Scientist: A loop methionine, with aromatic binder side chains gathered around it, marks this site on an isochorismatase-like domain-containing protein from Vibrio. The design is a 64-residue minibinder.

The target is: MNITKHSALIVIDLQEGIVDKVPAEVATAVIENSIALCEAFERAELPVFIVNVAGRAKGLTQLQQQASQSDQASPAPVWGSVIKRLGNKPRFKYLTKYSWGAFTNTGLDEQLKEQGITHVYFTGIATSVGVESTARQAFELDYNVVIVEDAIADMDPVCHQHSCERVFPKMSLLMKTEELLAG

The starting binder is: MDYDDLTQLEKLDFYDDFYYGAPSDDAARARHRAFYLAQYRWYAARGGSPKILRSILERLERVR

Predicted starting complex, target first:
């Protein structure tokens, strides 16, 4: 396994309301690769953070207010529920965010620093939104960022392509699940 | 209707319905169809698997 001992896995928003927003085969690949990595980190006694977002992100522009987004009913509670295969695992750490970035007001940085974590590995959905926002935060907080490129997806493939080709190479190492599990 | 021709407000309305709700009228359904068609074309041009393409077509049919 090609993962250093000061590493944490952060799984972004593999939750009921989000996984169904990408084509099913795409979602399955992200979920299976994320689970394989969760199991590998658990066997290595390294922390795994399972993150969900609880409804609409709080940031609103004046334009979004004009589009009547405040008139929309809140999604059902199941929208924010972590998928069954990742829920209720005693060895995983569960974290709820209310913004795109998982570091925003969640205590994530403190938890990672308390365990001496220097490397953070990201999987999940959506590549250009919660994943990218969190990865940028980690980069600015001096973490070594690893993006698991076959364990992320976006409902907009143009956005996914841009993040992977033009953003992540500037700030992270891009790796595939099999590379990390090798050895 | 092409997704790239939507105004900024139309895209924001689509995004809100897509993520948190459902389309509520014919204009909203047309925006969803435009998005799914753009998604389909992107994958088709880049060798997307038959399963990915079929999944997108099923979603397109459900919004009609």
């Amino acid at each position: 396994m090609n993962i250093t001992k000061h590493s944490a896995l952060i799984v972004i928003d593999l939750q009921e309301g989000i996984v169904d927003k990408v084509p099913a085969e795409v979602a399955t690949a992200v979920i299976e690769n994320s689970i394989a990595l969760c199991e590998a980190f658990e066997r290595a006694e390294l922390p795994v953070f399972i993150v969900n977002v609880a409804g609409r992100a709080k940031g609103l522009t004046q334009l979004q207010q004009q589009a009547s987004q405040s008139d929309q009913a809140s999604p059902a509670p199941v929208w924010g529920s972590v998928i069954k295969r990742l829920g209720n695992k005693p060895r995983f750490k569960y974290l709820t965010k209310y913004s795109w970035g998982a570091f925003t007001n969640t205590g994530l940085d403190e938890q990672l620093k308390e365990q001496g974590i220097t490397h953070v590995y990201f999987t999940g959905i959506a590549t250009s939104v919660g994943v990218e926002s969190t990865a940028r935060q980690a980069f600015e907080l001096d973490y070594n960022v690893v993006i698991v490129e076959d364990a992320i997806a976006d409902m907009d493939p143009v956005c996914h392509q841009h993040s992977c080709e033009r953003v992540f190479p500037k700030m992270s190492l891009l790796m595939k699940t099999e590379e990390l599990l090798a050895g | 209707m092409d997704y790239d021709d939507l105004t900024q407000l139309e895209k924001l309305d689509f995004y809100d319905d897509f993520y948190y709700g459902a389309p509520s009228d014919d204009a909203a359904r047309a925006r969803h169809r435009a998005f799914y068609l753009a998604q389909y074309r992107w994958y088709a041009a880049r060798g997307g698997s038959p399963k990915i393409l079929r999944s997108i077509l099923e979603r397109l049919e459900r919004v009609r």

How do they meet?

Colleague: The binder's first helix reaches target L63, R56 and W79. Its second lies against that methionine, M155, and its neighbours, and its third covers target P23 to V26. All structures and binding effects here come from computation, not measurement.

Scientist: In the first round, is complex formation favoured or disfavoured by Q39R?

Colleague: Strongly disfavoured, in the prediction. Binder Q39, in the second helix, rests against target P23 and P157 and hydrogen-bonds to the M155 backbone. Arginine instead forms a salt bridge with target D156 and touches V158. The binder shifts, and its W42 loses target P157 and Q161, so the new charge pair seems a poor exchange.

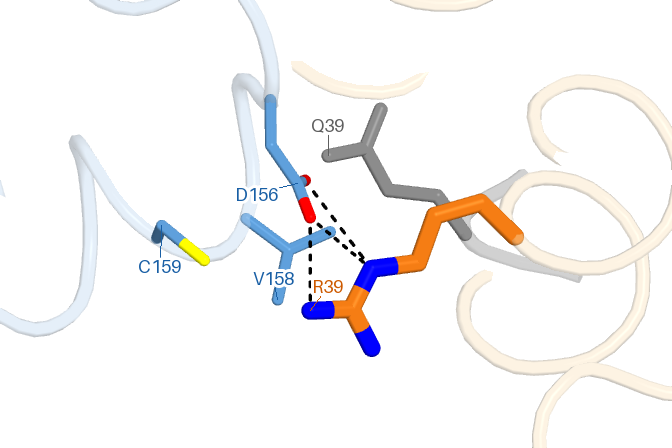
Q39R near target D156, V158 and C159, with the old side chain gray, the new one orange and target residues blue. Dashes in these pictures mark polar contacts in a single prediction; the description keeps to bonds found in a majority of the models.

Scientist: Tell me what Q39M does to affinity.

Colleague: It lowers predicted affinity sharply. Methionine is similar in size to glutamine but has no amide, and it only grazes target D156 and V158. The binder moves again, losing the backbone hydrogen bonds from its F18 and Y19 to target K21 and W79.

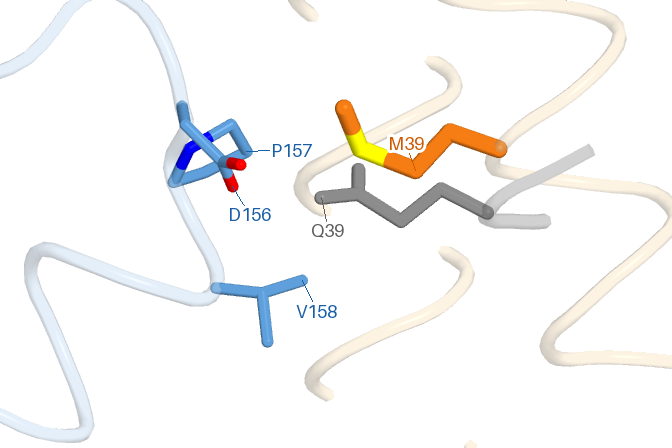
Q39M near target D156, P157 and V158.

Scientist: Does Q39A raise, lower or preserve binding?

Colleague: It greatly lowers modelled binding. Alanine still touches target P157, but gives up P23 and the M155 hydrogen bond. Since a small residue also fares badly, crowding alone is an unlikely explanation; the missing bond is common to all three replacements.

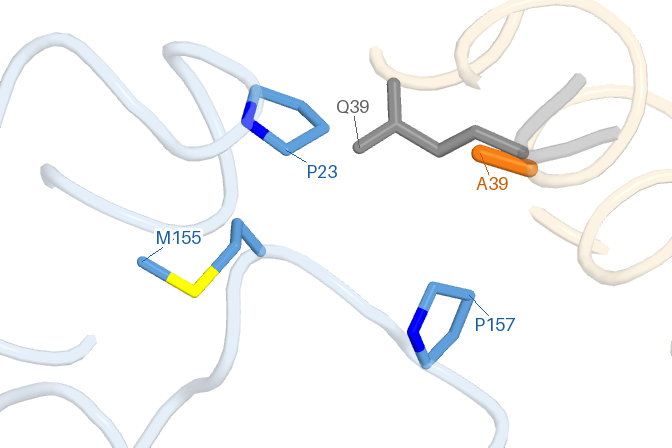
Q39A near target P23, M155 and P157.

Scientist: Is the complex favoured or disfavoured by D16L?

Colleague: Heavily disfavoured, as computed. Binder D16, in the first helix, forms a salt bridge with target R56 and touches Q72. With leucine, the binder cannot be placed reliably, plausibly because a hydrocarbon offers the arginine no opposite charge.

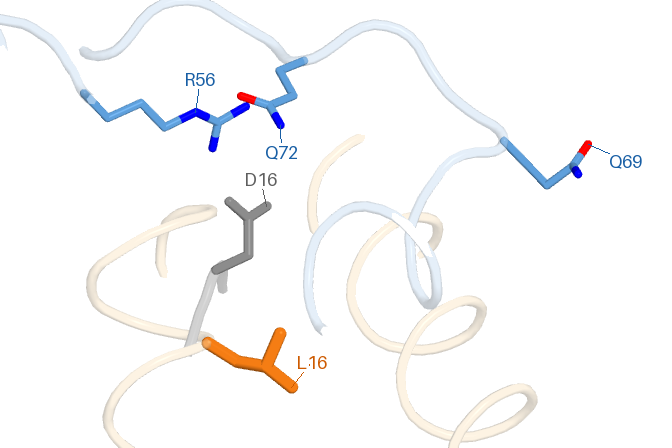
D16L near target R56, Q69 and Q72.

Scientist: What does F35H+S55I do to affinity?

Colleague: Predicted affinity falls steeply. In the second helix, binder F35 lies against target M155 and D156; in the third, binder S55 touches target P23 and hydrogen-bonds to the A24 backbone. The variant has no trustworthy placement. A more polar ring or a lost hydroxyl could be responsible, and this round cannot separate them.

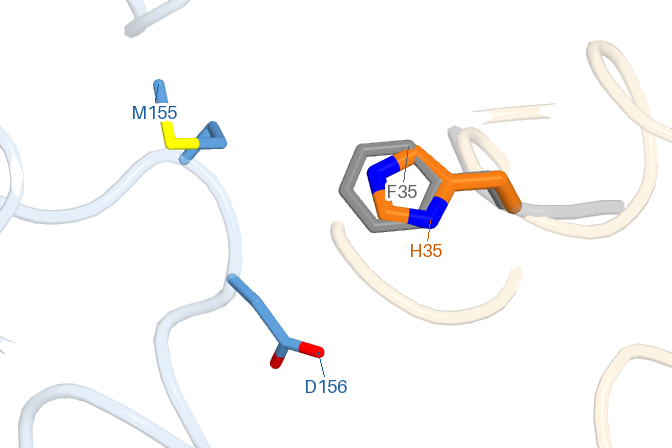
F35H near target M155 and D156, overlaid on the earlier pose.

Scientist: Does I52M raise, lower or preserve binding?

Colleague: It roughly preserves computed binding. Binder I52, in the third helix, contacts target P23, E25 and V26, and methionine keeps the first two. Binder Y43 picks up target P23, while binder K51 and S55 lose their contacts. Another aliphatic side chain seems tolerable, but the starting sequence remains the working design.

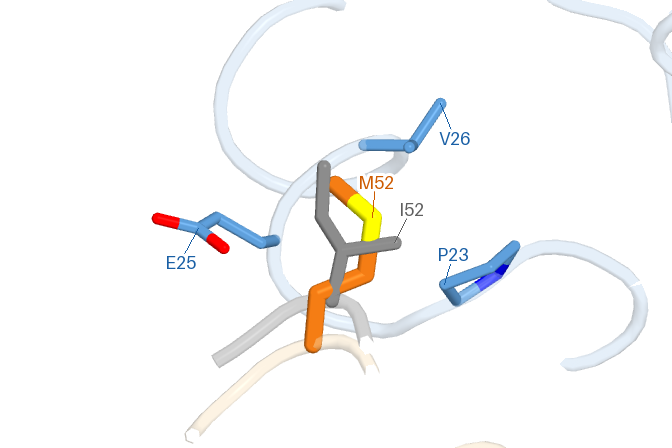
I52M near target P23, E25 and V26.

Scientist: Does F18I favour or disfavour complex formation?

Colleague: It is predicted to disfavour it. Binder F18, in the first helix, leans on target K21 and M155. Isoleucine keeps the backbone hydrogen bond to K21 but loses the packing, probably because it lacks the ring's reach. A new hydrogen bond from binder D16 to target Q64 does not appear to compensate.

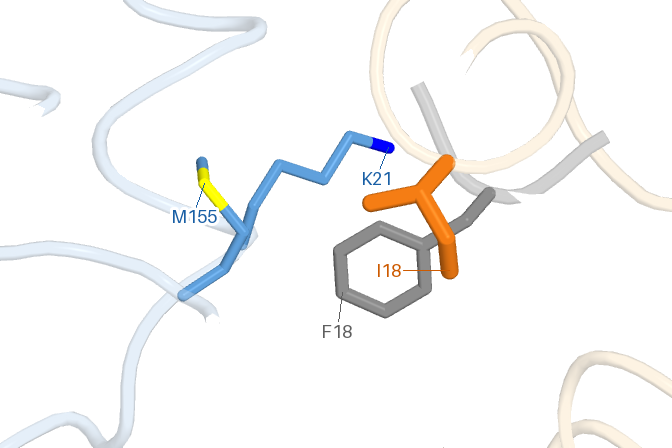
F18I near target K21 and M155.

Scientist: Tell me how D17Y affects affinity.

Colleague: It lowers expected affinity. Binder D17, in the first helix, only brushes target Q72, and tyrosine finds no lasting partner. The contacts do not explain the loss.

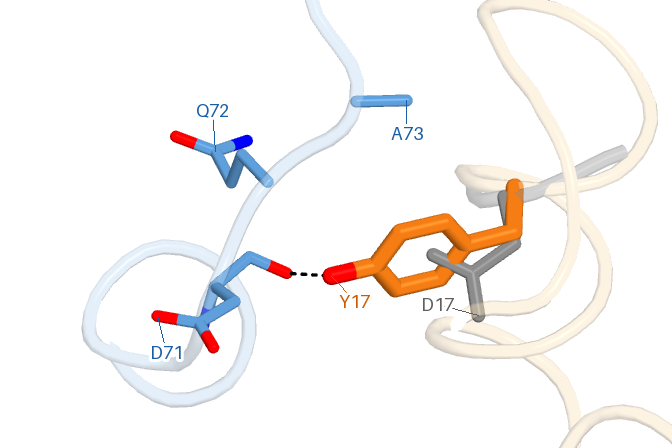
D17Y near target D71, Q72 and A73.

Scientist: Is binding raised, lowered or preserved by A38H?

Colleague: Raised, in the prediction. Binder A38, in the second helix, has no consistent contact. Histidine reaches target D156 and V158 and hydrogen-bonds to D156, so a polar ring seems to suit this acidic spot. Binder Y43 also gains target V26, although binder Q39 loses target P157. A38H joins the working design.

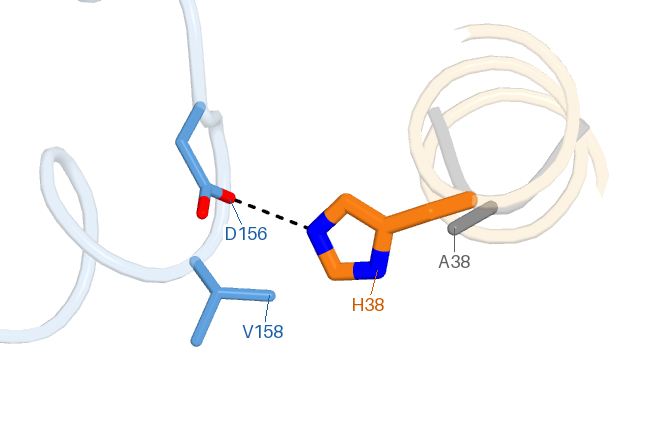
A38H near target D156 and V158.

Scientist: On that background, is the complex favoured or disfavoured by Q39M+I52Y?

Colleague: Strongly disfavoured, as modelled. Binder M39 lies against target D156, P157 and V158 without the M155 hydrogen bond. Binder position 52 leaves the target's P23 patch for P157 and Q161 as the binder repositions. Q39M is costly alone in the starting design, so it may suffice here; the tyrosine's share is unknown.

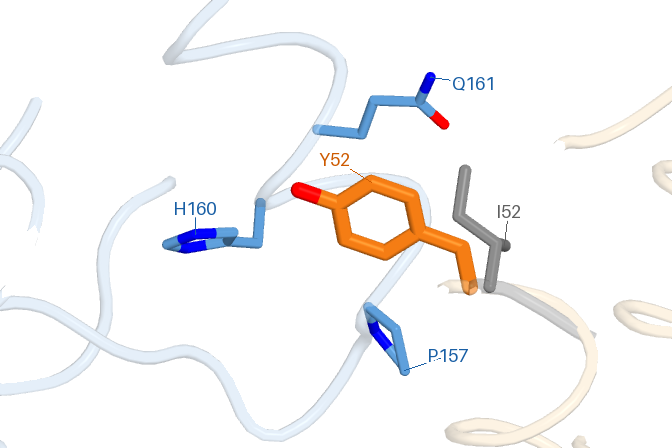
I52Y near target P157, H160 and Q161.

Scientist: What does L12P do to affinity?

Colleague: It lowers computed affinity. Binder L12 sits against target L63 and Q64, whereas proline keeps no stable contact. Binder Q8 also loses target L63, while binder Y15 gains target V129 and D154. Proline lacks the backbone hydrogen that a helix uses for bonding, so it may distort the first helix.

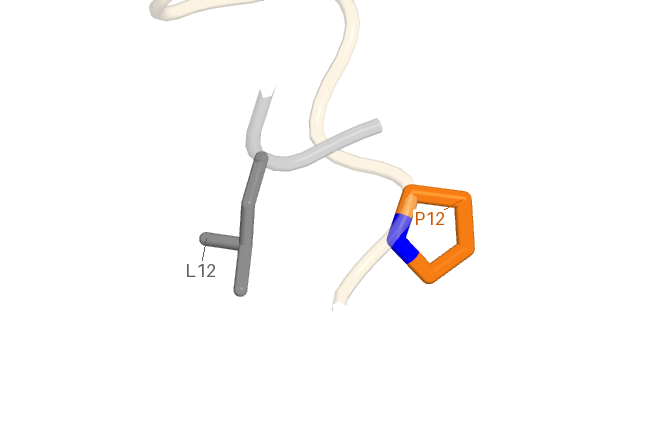
L12P, with the old binder overlaid on the new pose.

Scientist: Does S55D raise, lower or preserve binding?

Colleague: It raises predicted binding. In the working design, binder S55 touches target P23 but no longer bonds to the A24 backbone. Aspartate keeps the contact and restores the bond, perhaps because a carboxylate readily accepts hydrogen bonds from backbone amides. Binder Y20 also gains target P75. S55D is carried forward.

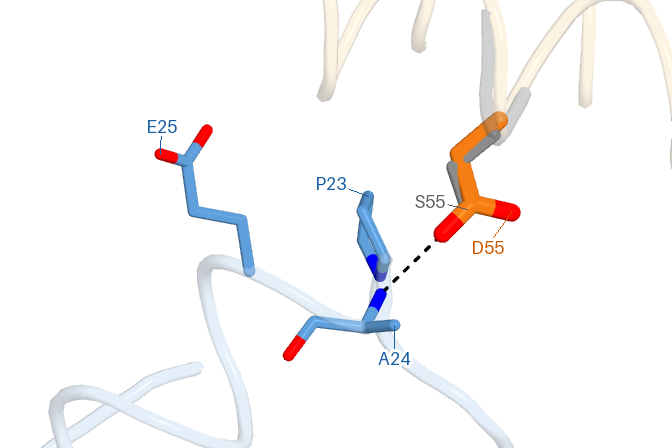
S55D near target P23, A24 and E25.

Scientist: Is complex formation favoured or disfavoured by Y19V+R46Y?

Colleague: Favoured, as computed. In the first helix, binder V19 loses tyrosine's contact with target M155 but keeps the backbone hydrogen bond to W79. In the second, binder Y46 settles against target Q161, which arginine hardly reaches. Binder Y20 loses target P75 again. The new ring contact may help, but neither replacement is isolated here. Both enter the working design.

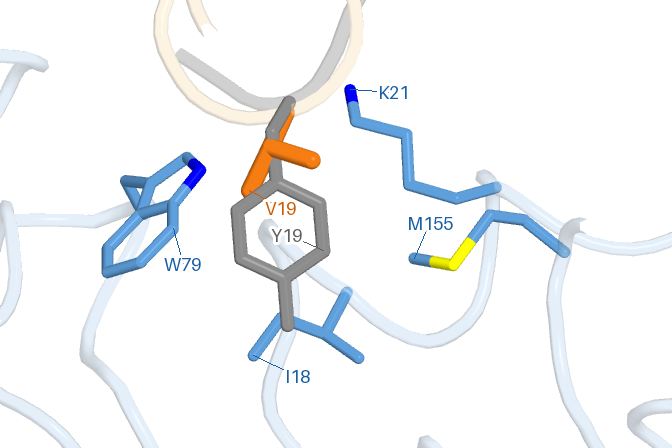
Y19V near target I18, K21, W79 and M155.

Scientist: Tell me what L9Y does to affinity.

Colleague: It leaves modelled affinity about the same. Binder L9, in the first helix, touches target L63 and A67, while tyrosine touches only L63. The larger side chain brings no evident benefit, and leucine stays.

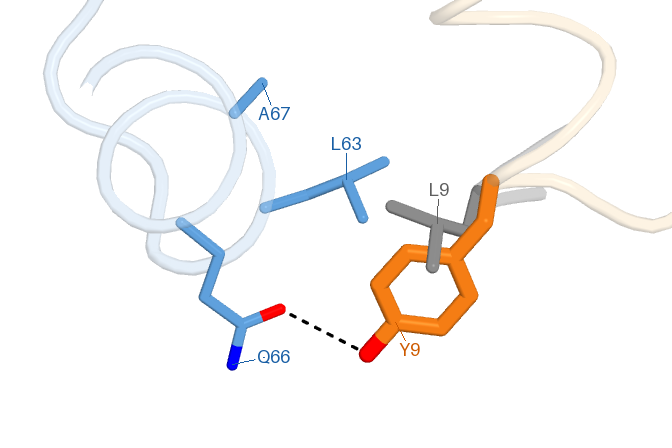
L9Y near target L63, Q66 and A67.

Scientist: Is binding raised, lowered or preserved by F35N?

Colleague: Predicted binding is far lower. The binder loses the ring that covers target M155 and D156, and no dependable arrangement emerges. This suggests a need for a large nonpolar surface there, which also fits the round containing F35H.

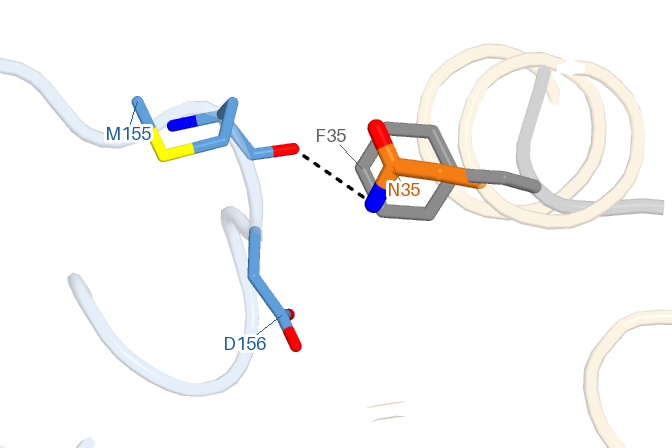
F35N near target M155 and D156.

Scientist: Does Y46K favour or disfavour the complex?

Colleague: Neither; predicted formation is about the same. Lysine only skims target Q161, so the tyrosine's packing there seems dispensable, which cautions against crediting it for the earlier gain. The working design keeps Y46.

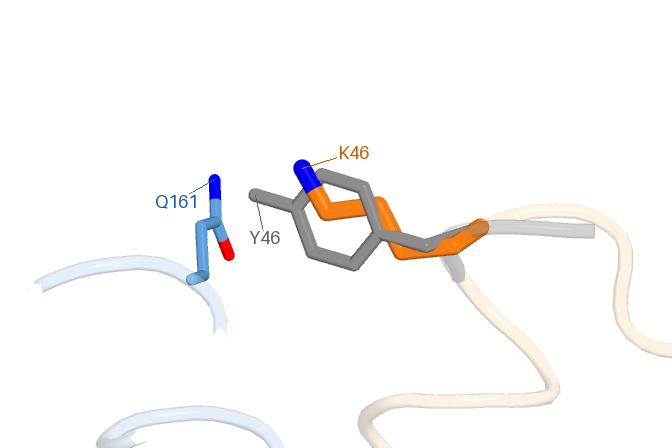
Y46K near target Q161.

Scientist: What does D16L do to affinity in this working design?

Colleague: Again, it lowers expected affinity drastically. The salt bridge to target R56 is removed, and the binder's placement becomes uncertain. The gains elsewhere apparently cannot stand in for that charge pair.

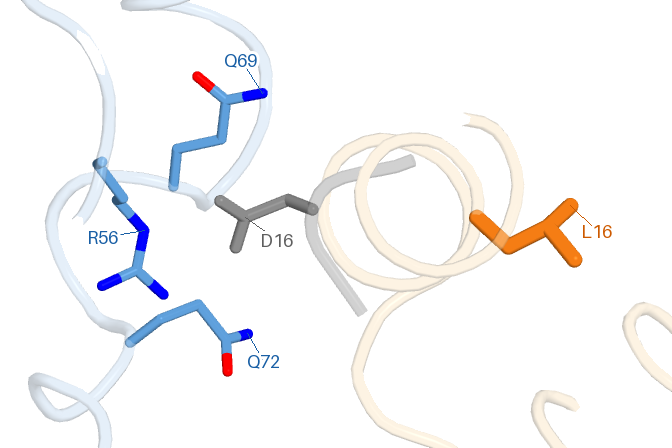
D16L near target R56, Q69 and Q72, overlaid on the earlier pose.

Scientist: Which design is best overall?

Colleague: The one carrying Y19V+A38H+R46Y+S55D. It is predicted to bind far better than the start, with a confidently modelled interface.

Its sequence is: MDYDDLTQLEKLDFYDDFVYGAPSDDAARARHRAFYLHQYRWYAAYGGSPKILRDILERLERVR

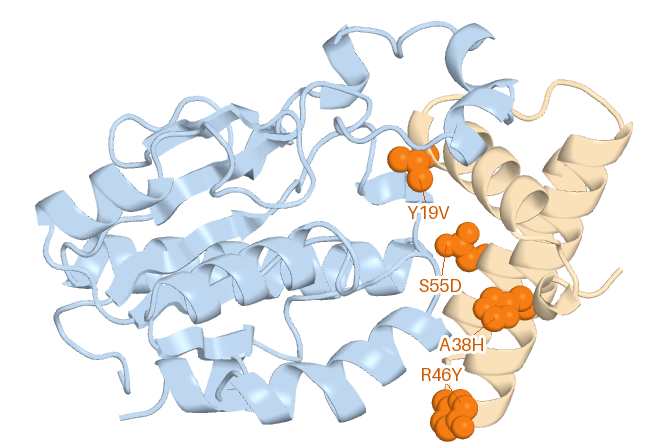
The final complex, with the target pale blue, the binder pale orange and the side chains that differ from the start as orange spheres.

Scientist: So what does this target want from a binder?

Colleague: The predictions favour an acidic binder D16 facing target R56, aromatic binder F18 and F35 against target M155, and the amide of binder Q39 bonding to that methionine's backbone. They also reward polar side chains placed for hydrogen bonding: binder H38 to target D156, and binder D55 to the target's A24 backbone.

There is more freedom at binder positions 9, 46 and 52, where tyrosine, lysine and methionine respectively are tolerated, and position 19 keeps its backbone bond with valine. The predictions argue against a nonpolar residue at binder position 16, giving up the rings at 18 or 35, trading glutamine 39 even for a salt bridge, and placing proline at 12 or tyrosine at 17.